# A helical minibinder against a Haemophilus tetratricopeptide repeat protein

The surface covered by the binder lay across neighbouring helices of a tetratricopeptide repeat protein from Haemophilus. Aromatic and aliphatic side chains formed a nonpolar patch, accompanied by lysines and an asparagine. All structures here were predicted, and the binding outcomes were computed from them rather than measured.

Target sequence: SFQSTAWADTLEQQFQQGLTAYEQSDYQTAFKLWLPVAEQGYAEAKFNLSVMYAKGQGVKQDDVEAVKWYRKAAEQGVANAQVILGFSYLLGKGVQVNKSLAKEWFGKACD

Starting binder, 87 residues: MRKKLKKFIKKLRKEAKKKGIYSLEELLEEAEKRAEKEGIDDEELFYTLEGFVGAIAANLPPEEKKKFLKESKKELKKLSKEIKKKK

Computed backbone of the complex, before any changes:
Amino acid sequence: SFQSTAWADTLEQQFQQGLTAYEQSDYQTAFKLWLPVAEQGYAEAKFNLSVMYAKGQGVKQDDVEAVKWYRKAAEQGVANAQVILGFSYLLGKGVQVNKSLAKEWFGKACD
Amino acid sequence: MRKKLKKFIKKLRKEAKKKGIYSLEELLEEAEKRAEKEGIDDEELFYTLEGFVGAIAANLPPEEKKKFLKESKKELKKLSKEIKKKK
Repeated sequence: SFQSTAWADTLEQQFQQGLTAYEQSDYQTAFKLWLPVAEQGYAEAKFNLSVMYAKGQGVKQDDVEAVKWYRKAAEQGVANAQVILGFSYLLGKGVQVNKSLAKEWFGKACD
Repeated sequence: MRKKLKKFIKKLRKEAKKKGIYSLEELLEEAEKRAEKEGIDDEELFYTLEGFVGAIAANLPPEEKKKFLKESKKELKKLSKEIKKKK
């Protein structure tokens, strides 16, 4: 794993550029900036993409795609994503209802 | 039982708002709404609340996190016993 290399510092810089655009409500720019950052493994960008898909910010609203990105962030230990993923399984938003998985993800967030 | 769980949701939502954790505030609002309308049972709502406690804690400085977890887990344990008594 190369999580603590100069590449991680570069990813954070790129992430911050996306955040600046997002805070100005320039969602199309934020999405363009965050997608490659998330694909390179940056957990917070994965979470932010998931929120953008869930709300239709800069992309067409899509619960299935939102869950895909929530899961990726949740697997990296992002507690907010773990809670949202649990909620998605509990209510069947973007995934088939699975109350056992919902309980598991809520428990991981509480760890 | 359901009234106590809803009271705990409102407490967690206030904590998230007070600490500026607005993404969790939005999710807690959704949980509160769904608890009223969607027929989520008490056990399901309970483990949702476990998740929210963990997520709020993850956003707090260490000393606030420790205090929040101690108080919140004590309340969760109390609620868990009450849910098990109904079964």

On the binder's second helix, Leu27 lay against target Ile84, Glu30 and Ala31 against Phe87, and Arg34 against Leu91. Its third helix ran from a salt bridge between Glu44 and target Lys99, across target Phe106 and Val83, to a hydrogen bond between Asn59 and target Asn80. Each variant was made from the best design so far, called the baseline, and compared with it.

## Met31, Tyr48 and Trp73

Changing alanine 31 to methionine, threonine 48 to tyrosine and lysine 73 to tryptophan was predicted to be very harmful. The original residues had met target Phe87, Phe106 and, marginally, Cys110, respectively. The variant could not be placed reliably on the target. Three larger side chains may have crowded the interface, but none could be singled out.

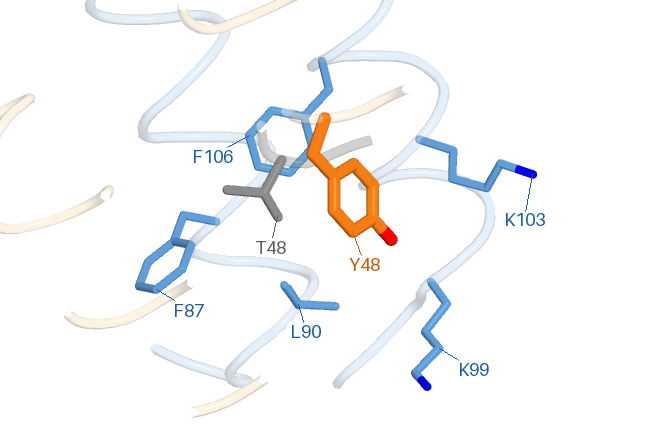
Threonine 48 to tyrosine, with the old side chain in gray, the new in orange and target residues, including Phe87 and Phe106, in blue. Throughout, dashed lines are the polar contacts of just the one model drawn; the text goes by what most predictions agree on, which may be fewer bonds.

## Val47, Val52 and Trp58

Together, tyrosine 47 to valine, phenylalanine 52 to valine and alanine 58 to tryptophan scored level with the baseline and were not kept. On the third helix, Val47 retained target Lys103 and Phe106, while position 52 switched from target Val83 to Phe87. Trp58 covered target Val78 and Ala79, and binder Tyr22 and Leu24 also gained contacts, yet the wider footprint brought no net benefit.

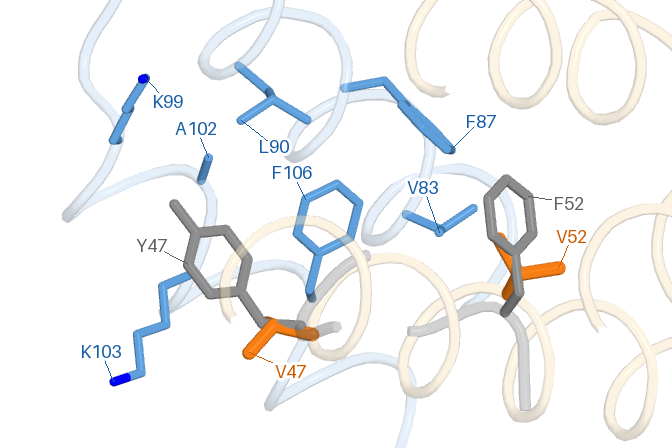
Tyrosine 47 to valine and phenylalanine 52 to valine, with target Val83, Phe87, Lys103 and Phe106.

## Met50

Glutamate 50 to methionine was predicted to be harmless but no better, so the baseline stood. Both side chains rested on target Cys110, suggesting that this third-helix contact did not depend on charge.

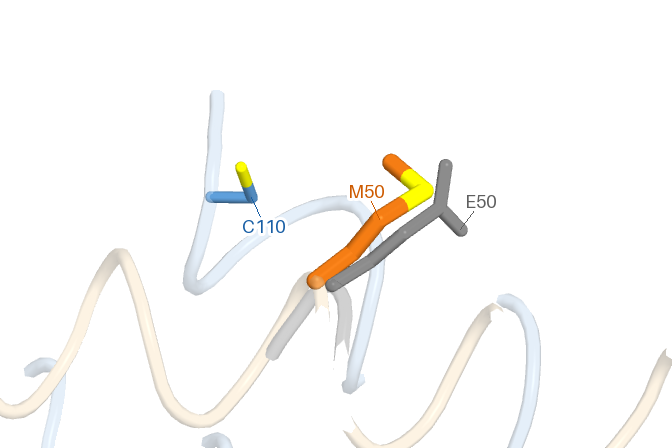
Glutamate 50 to methionine, beside target Cys110.

## Asp44, Met52 and Met54

The calculation disfavored glutamate 44 to aspartate, phenylalanine 52 to methionine and glycine 54 to methionine. The shorter Asp44 preserved the salt bridge to target Lys99 but no longer packed against that lysine or Leu90. Met52 traded target Val83 for Phe87, and Met54 reached Cys110. Binder Ala31 and Thr48 also parted from target Phe87 and Phe106, so lost nonpolar packing may have outweighed the additions.

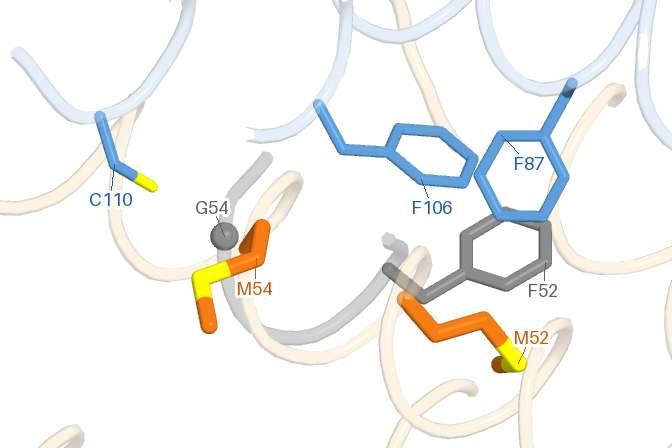
Glycine 54 to methionine and phenylalanine 52 to methionine near target Phe87, Phe106 and Cys110, with the old binder laid onto the new pose.

## Ile26, Phe55 and His59

A variant combining glutamate 26 to isoleucine, alanine 55 to phenylalanine and asparagine 59 to histidine scored below the baseline. Position 26 had no stable partner in either form. Phe55 met target Asn80 and Val83 instead of Ala79, while His59 lost the hydrogen bond to Asn80. That loss, or the separation of binder Ala31 from target Phe87, could have contributed.

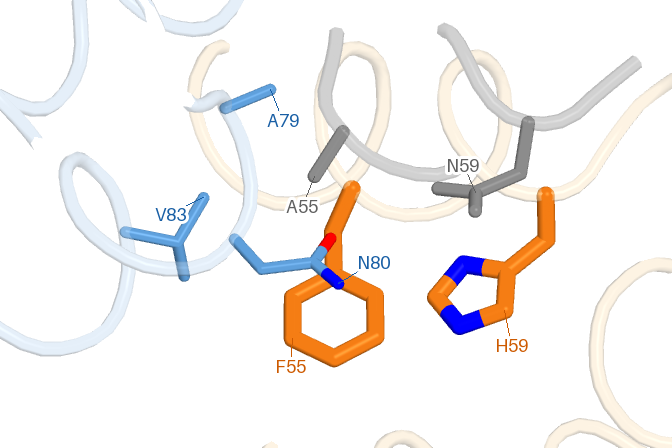
Alanine 55 to phenylalanine and asparagine 59 to histidine, with target Ala79, Asn80 and Val83.

## Val47

On its own, tyrosine 47 to valine was expected to help, and this variant became the baseline. The smaller, wholly nonpolar side chain touched the same target residues, Lys103 and Phe106, so the contacts did not explain the gain. Its earlier companions, Val52 and Trp58, had apparently offset the benefit between them.

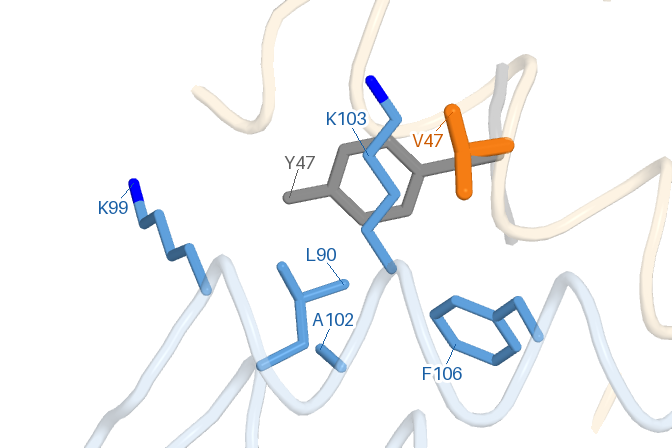
Tyrosine 47 to valine, among target residues including Lys103 and Phe106.

## Asn27, Trp47 and Val52

Leucine 27 to asparagine, valine 47 to tryptophan and phenylalanine 52 to valine jointly scored above the baseline, and all were carried forward. Asn27, though polar, kept leucine's contacts with target Ile84 and Phe87. Trp47 added target Lys99 to Lys103 and Phe106, plausibly because a broad indole ring suits the hydrocarbon stems of lysines.

Position 52 moved from target Val83 to Phe87. On the binder's second helix, Ser23 and Leu24 gained target Ile84 and Val83, and Arg34 formed a hydrogen bond to the backbone of target Leu91. The credit belonged to the combination.

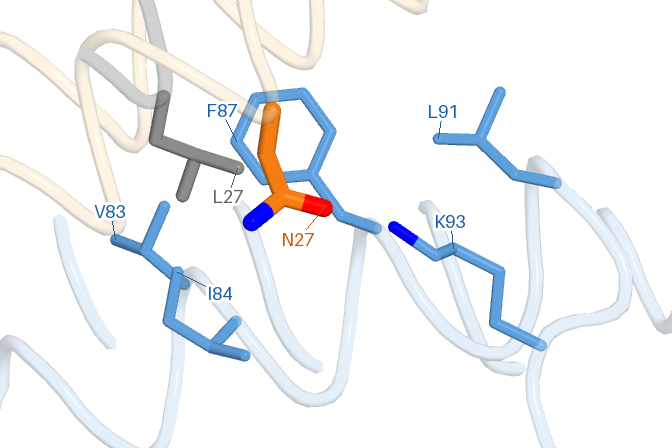
Leucine 27 to asparagine, with target Ile84, Phe87 and Lys93.

## Gln30, Lys44 and Asp50

Glutamate 30 to glutamine, glutamate 44 to lysine and glutamate 50 to aspartate were expected to hurt badly. Glu30's salt bridge to target Lys93 gave way to a hydrogen bond. Lys44 touched target Leu90 but put a positive charge beside Lys99, formerly glutamate's partner. Asp50 stayed on target Cys110. Losing both charge pairs and adding a repulsion seemed the likeliest cause.

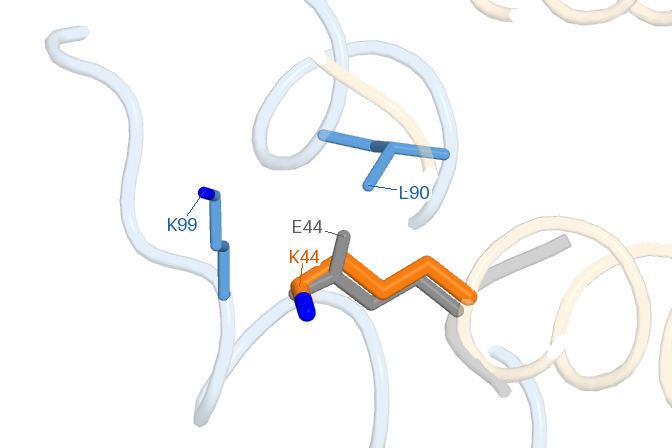
Glutamate 44 to lysine, beside target Leu90 and Lys99.

## Gln26, Gln39 and Glu51

With glutamate 26 to glutamine, glycine 39 to glutamine and glycine 51 to glutamate, the design scored far below the baseline. Position 26 and loop position 39 still only grazed target Lys55 and Lys99. Where Gly51 had made little contact, glutamate pressed against target Val83, Phe106, Ala109 and Cys110 and hydrogen-bonded to the cysteine's backbone. Binder Ser23 and Ala55 lost contacts. Bulk and charge in this nonpolar space were probably costly.

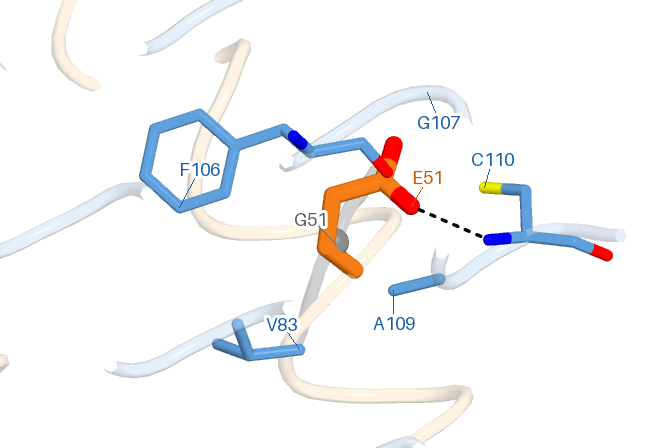
Glycine 51 to glutamate, among target Val83, Phe106, Ala109 and Cys110.

## Gln59

Asparagine 59 to glutamine made little difference to the calculation and was not retained. The longer amide still hydrogen-bonded to target Asn80. Binder Glu44 gained target Leu90, while binder Ala31, Val52 and Ala55 gave up some packing, with no evident net effect.

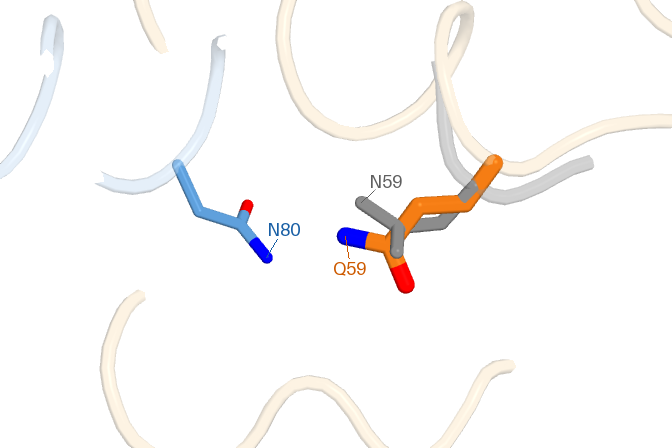
Asparagine 59 to glutamine, beside target Asn80.

## Lys58

The predicted effect of alanine 58 to lysine was neutral, leaving the baseline in place. Alanine had only brushed target Ala79, whereas lysine lay against it and hydrogen-bonded to the backbone of target Ala109. The cost of ordering a flexible, well-solvated side chain may have cancelled the gain.

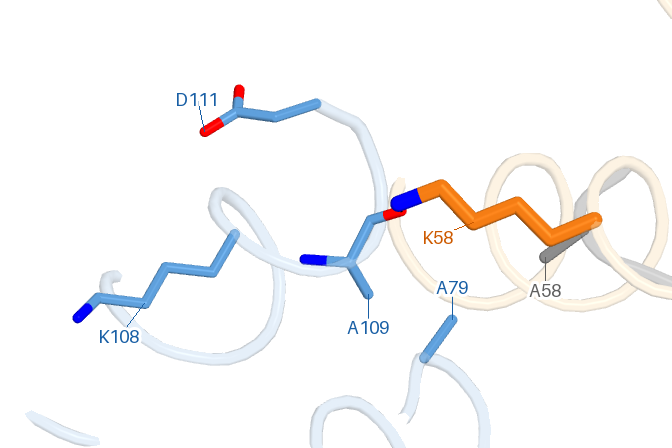
Alanine 58 to lysine, with target Ala79, Lys108, Ala109 and Asp111.

## Ser30, Met31 and Asn34

Glutamate 30 to serine, alanine 31 to methionine and arginine 34 to asparagine were predicted to be harmless overall, though they were not adopted. The shorter residues at 30 and 34 surrendered the salt bridge to target Lys93 and the hydrogen bond to Leu91. Met31 extended from target Phe87 to Leu90, so nonpolar packing may have compensated along the second helix.

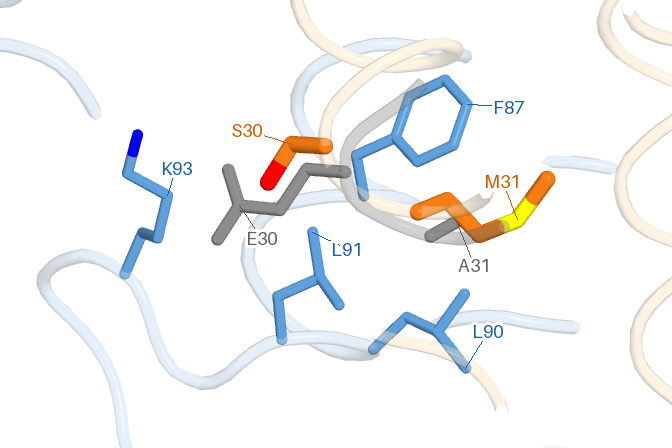
Alanine 31 to methionine and glutamate 30 to serine, with target Phe87, Leu90, Leu91 and Lys93.

## Tyr23, Trp27 and Val51

The calculation strongly disfavored serine 23 to tyrosine, asparagine 27 to tryptophan and glycine 51 to valine. Tyr23 added a hydrogen bond to target Asn80, Trp27 spread onto target Ser88, Leu91 and Lys93, and Val51 met target Val83 and Phe106. However, binder Leu24 lost target Val83 and Ile84, and binder Leu28 lost Phe87. The larger residues may have propped these leucines away from the surface.

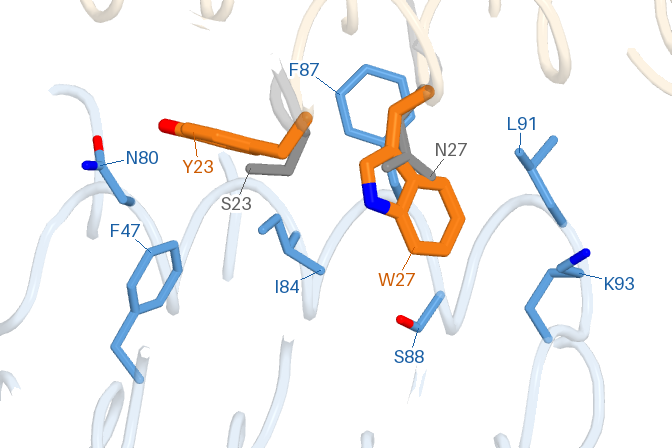
Asparagine 27 to tryptophan and serine 23 to tyrosine, with target Asn80, Ile84, Phe87 and Lys93.

## Ile26, His28 and Lys44

Changing glutamate 26 to isoleucine, leucine 28 to histidine and glutamate 44 to lysine was predicted to be harmful. The binder shifted, bringing Ile26 onto target Asn80 and moving position 28 from target Phe87 to Val83 and Ile84, which binder Ser23 and Leu24 vacated. Lys44 again forfeited the salt bridge to target Lys99. Either that loss or the more polar histidine on a nonpolar patch could have mattered.

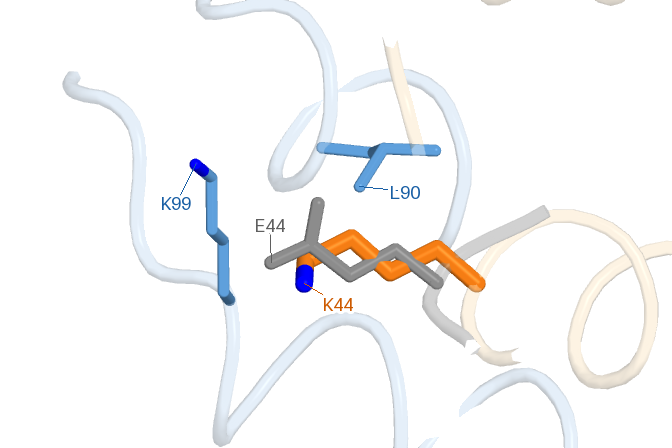
Glutamate 44 to lysine, with target Leu90 and Lys99.

## Val23, Tyr51 and Asp58

Serine 23 to valine, glycine 51 to tyrosine and alanine 58 to aspartate together scored far below the baseline. Val23 kept target Ile84 and added target Val51, while Asp58 remained peripheral. Binder Tyr51 lay against target Phe106, Gly107 and Cys110, and binder Trp47 lost target Lys99. Charged, branched and aromatic replacements for Gly51 had now all accompanied large declines, suggesting a lack of room, although none was tested alone.

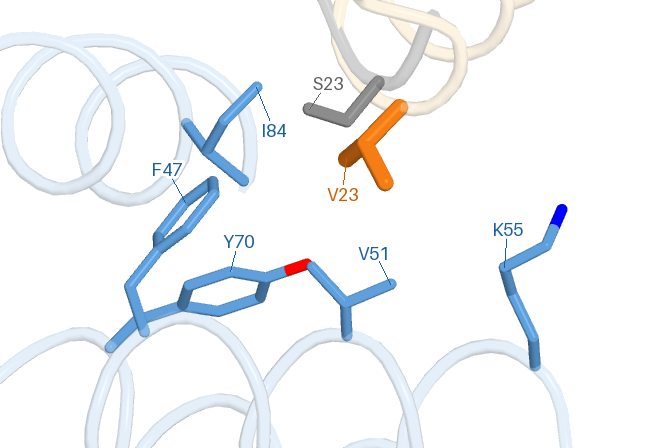
Serine 23 to valine, near target Val51, Lys55 and Ile84.

## Lys75

Glutamate 75 to lysine was expected neither to help nor to hurt, and was not kept. Neither side chain made lasting contact with the target from this fourth-helix position, which probably explained the indifference to charge reversal.

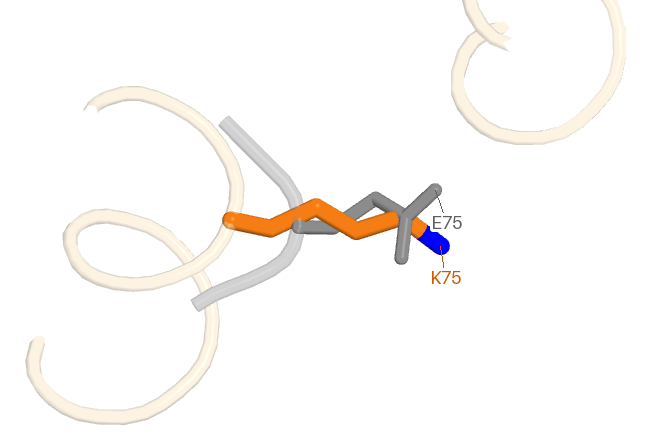
Glutamate 75 to lysine, with no target residue near enough to be drawn.

## Ser54

Glycine 54 to serine scored about even with the baseline, which was retained. Glycine had skimmed target Ala79, Ala109 and Cys110. Serine rested on Cys110 and hydrogen-bonded to the Ala109 backbone, perhaps merely replacing a bond to water.

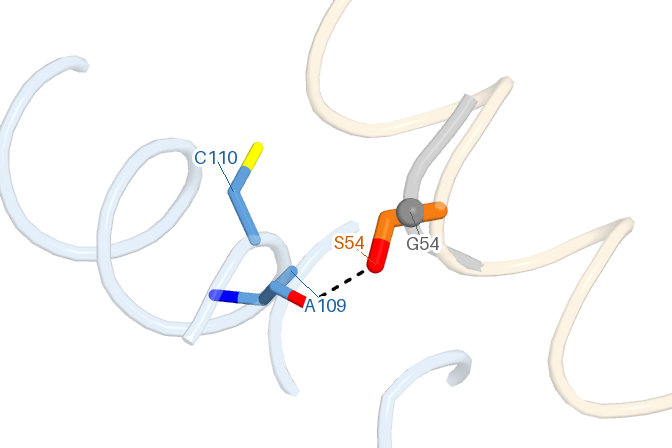
Glycine 54 to serine, beside target Ala109 and Cys110.

## Leu6, Ile24 and His46

Lysine 6 to leucine, leucine 24 to isoleucine and phenylalanine 46 to histidine were predicted to be helpful and were all kept. Positions 6 and 46, on the first and third helices, had no consistent target contact before or after. Ile24 retained target Val83 but released Ile84, and binder Trp47 exchanged target Lys99 for Ala102. These small rearrangements did not explain the improvement.

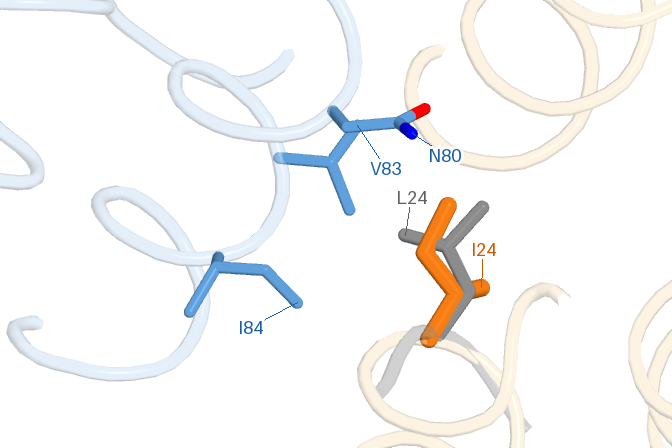
Leucine 24 to isoleucine, with target Asn80, Val83 and Ile84.

## The resulting design

This last variant was the best overall, scoring far above the start with a confidently predicted interface. It carried Leu6, Ile24, Asn27, His46, Trp47 and Val52.

Final binder: MRKKLLKFIKKLRKEAKKKGIYSIEENLEEAEKRAEKEGIDDEELHWTLEGVVGAIAANLPPEEKKKFLKESKKELKKLSKEIKKKK

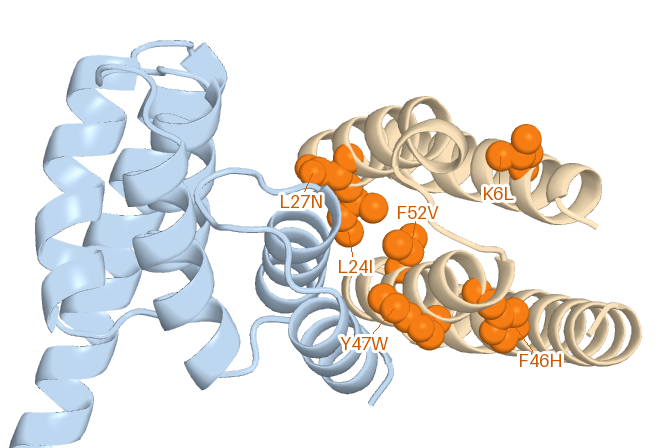
The final complex, with the target in pale blue, the binder in pale orange and side chains that differ from the start as orange spheres.

## What the target wanted from a binder

The predictions favored covering the target's nonpolar patch with mostly modest side chains: binder Ile24 and Ala55 on target Val83, Ser23 and Asn27 on Ile84, and Leu28, Ala31, Thr48 and Val52 around Phe87. Binder position 47, against target Lys103 and Phe106, suited a hydrophobic residue, with valine favored alone and tryptophan in combination.

Around that patch, the favored design paired binder Glu26, Glu30 and Glu44 with target Lys55, Lys93 and Lys99. The case was strongest for Glu44, since every variant replacing it scored lower, whereas Glu30 and Arg34 could be given up alongside Met31. Either amide at binder position 59 maintained the hydrogen bond to target Asn80.

The predictions argued for keeping binder Gly51 and for avoiding lysine at 44 or simultaneous enlargement of 31, 48 and 73, though all this evidence came from combined changes. Added contacts at 54 and 58 brought no predicted advantage, and variants whose larger side chains came with lost packing elsewhere were usually disfavored.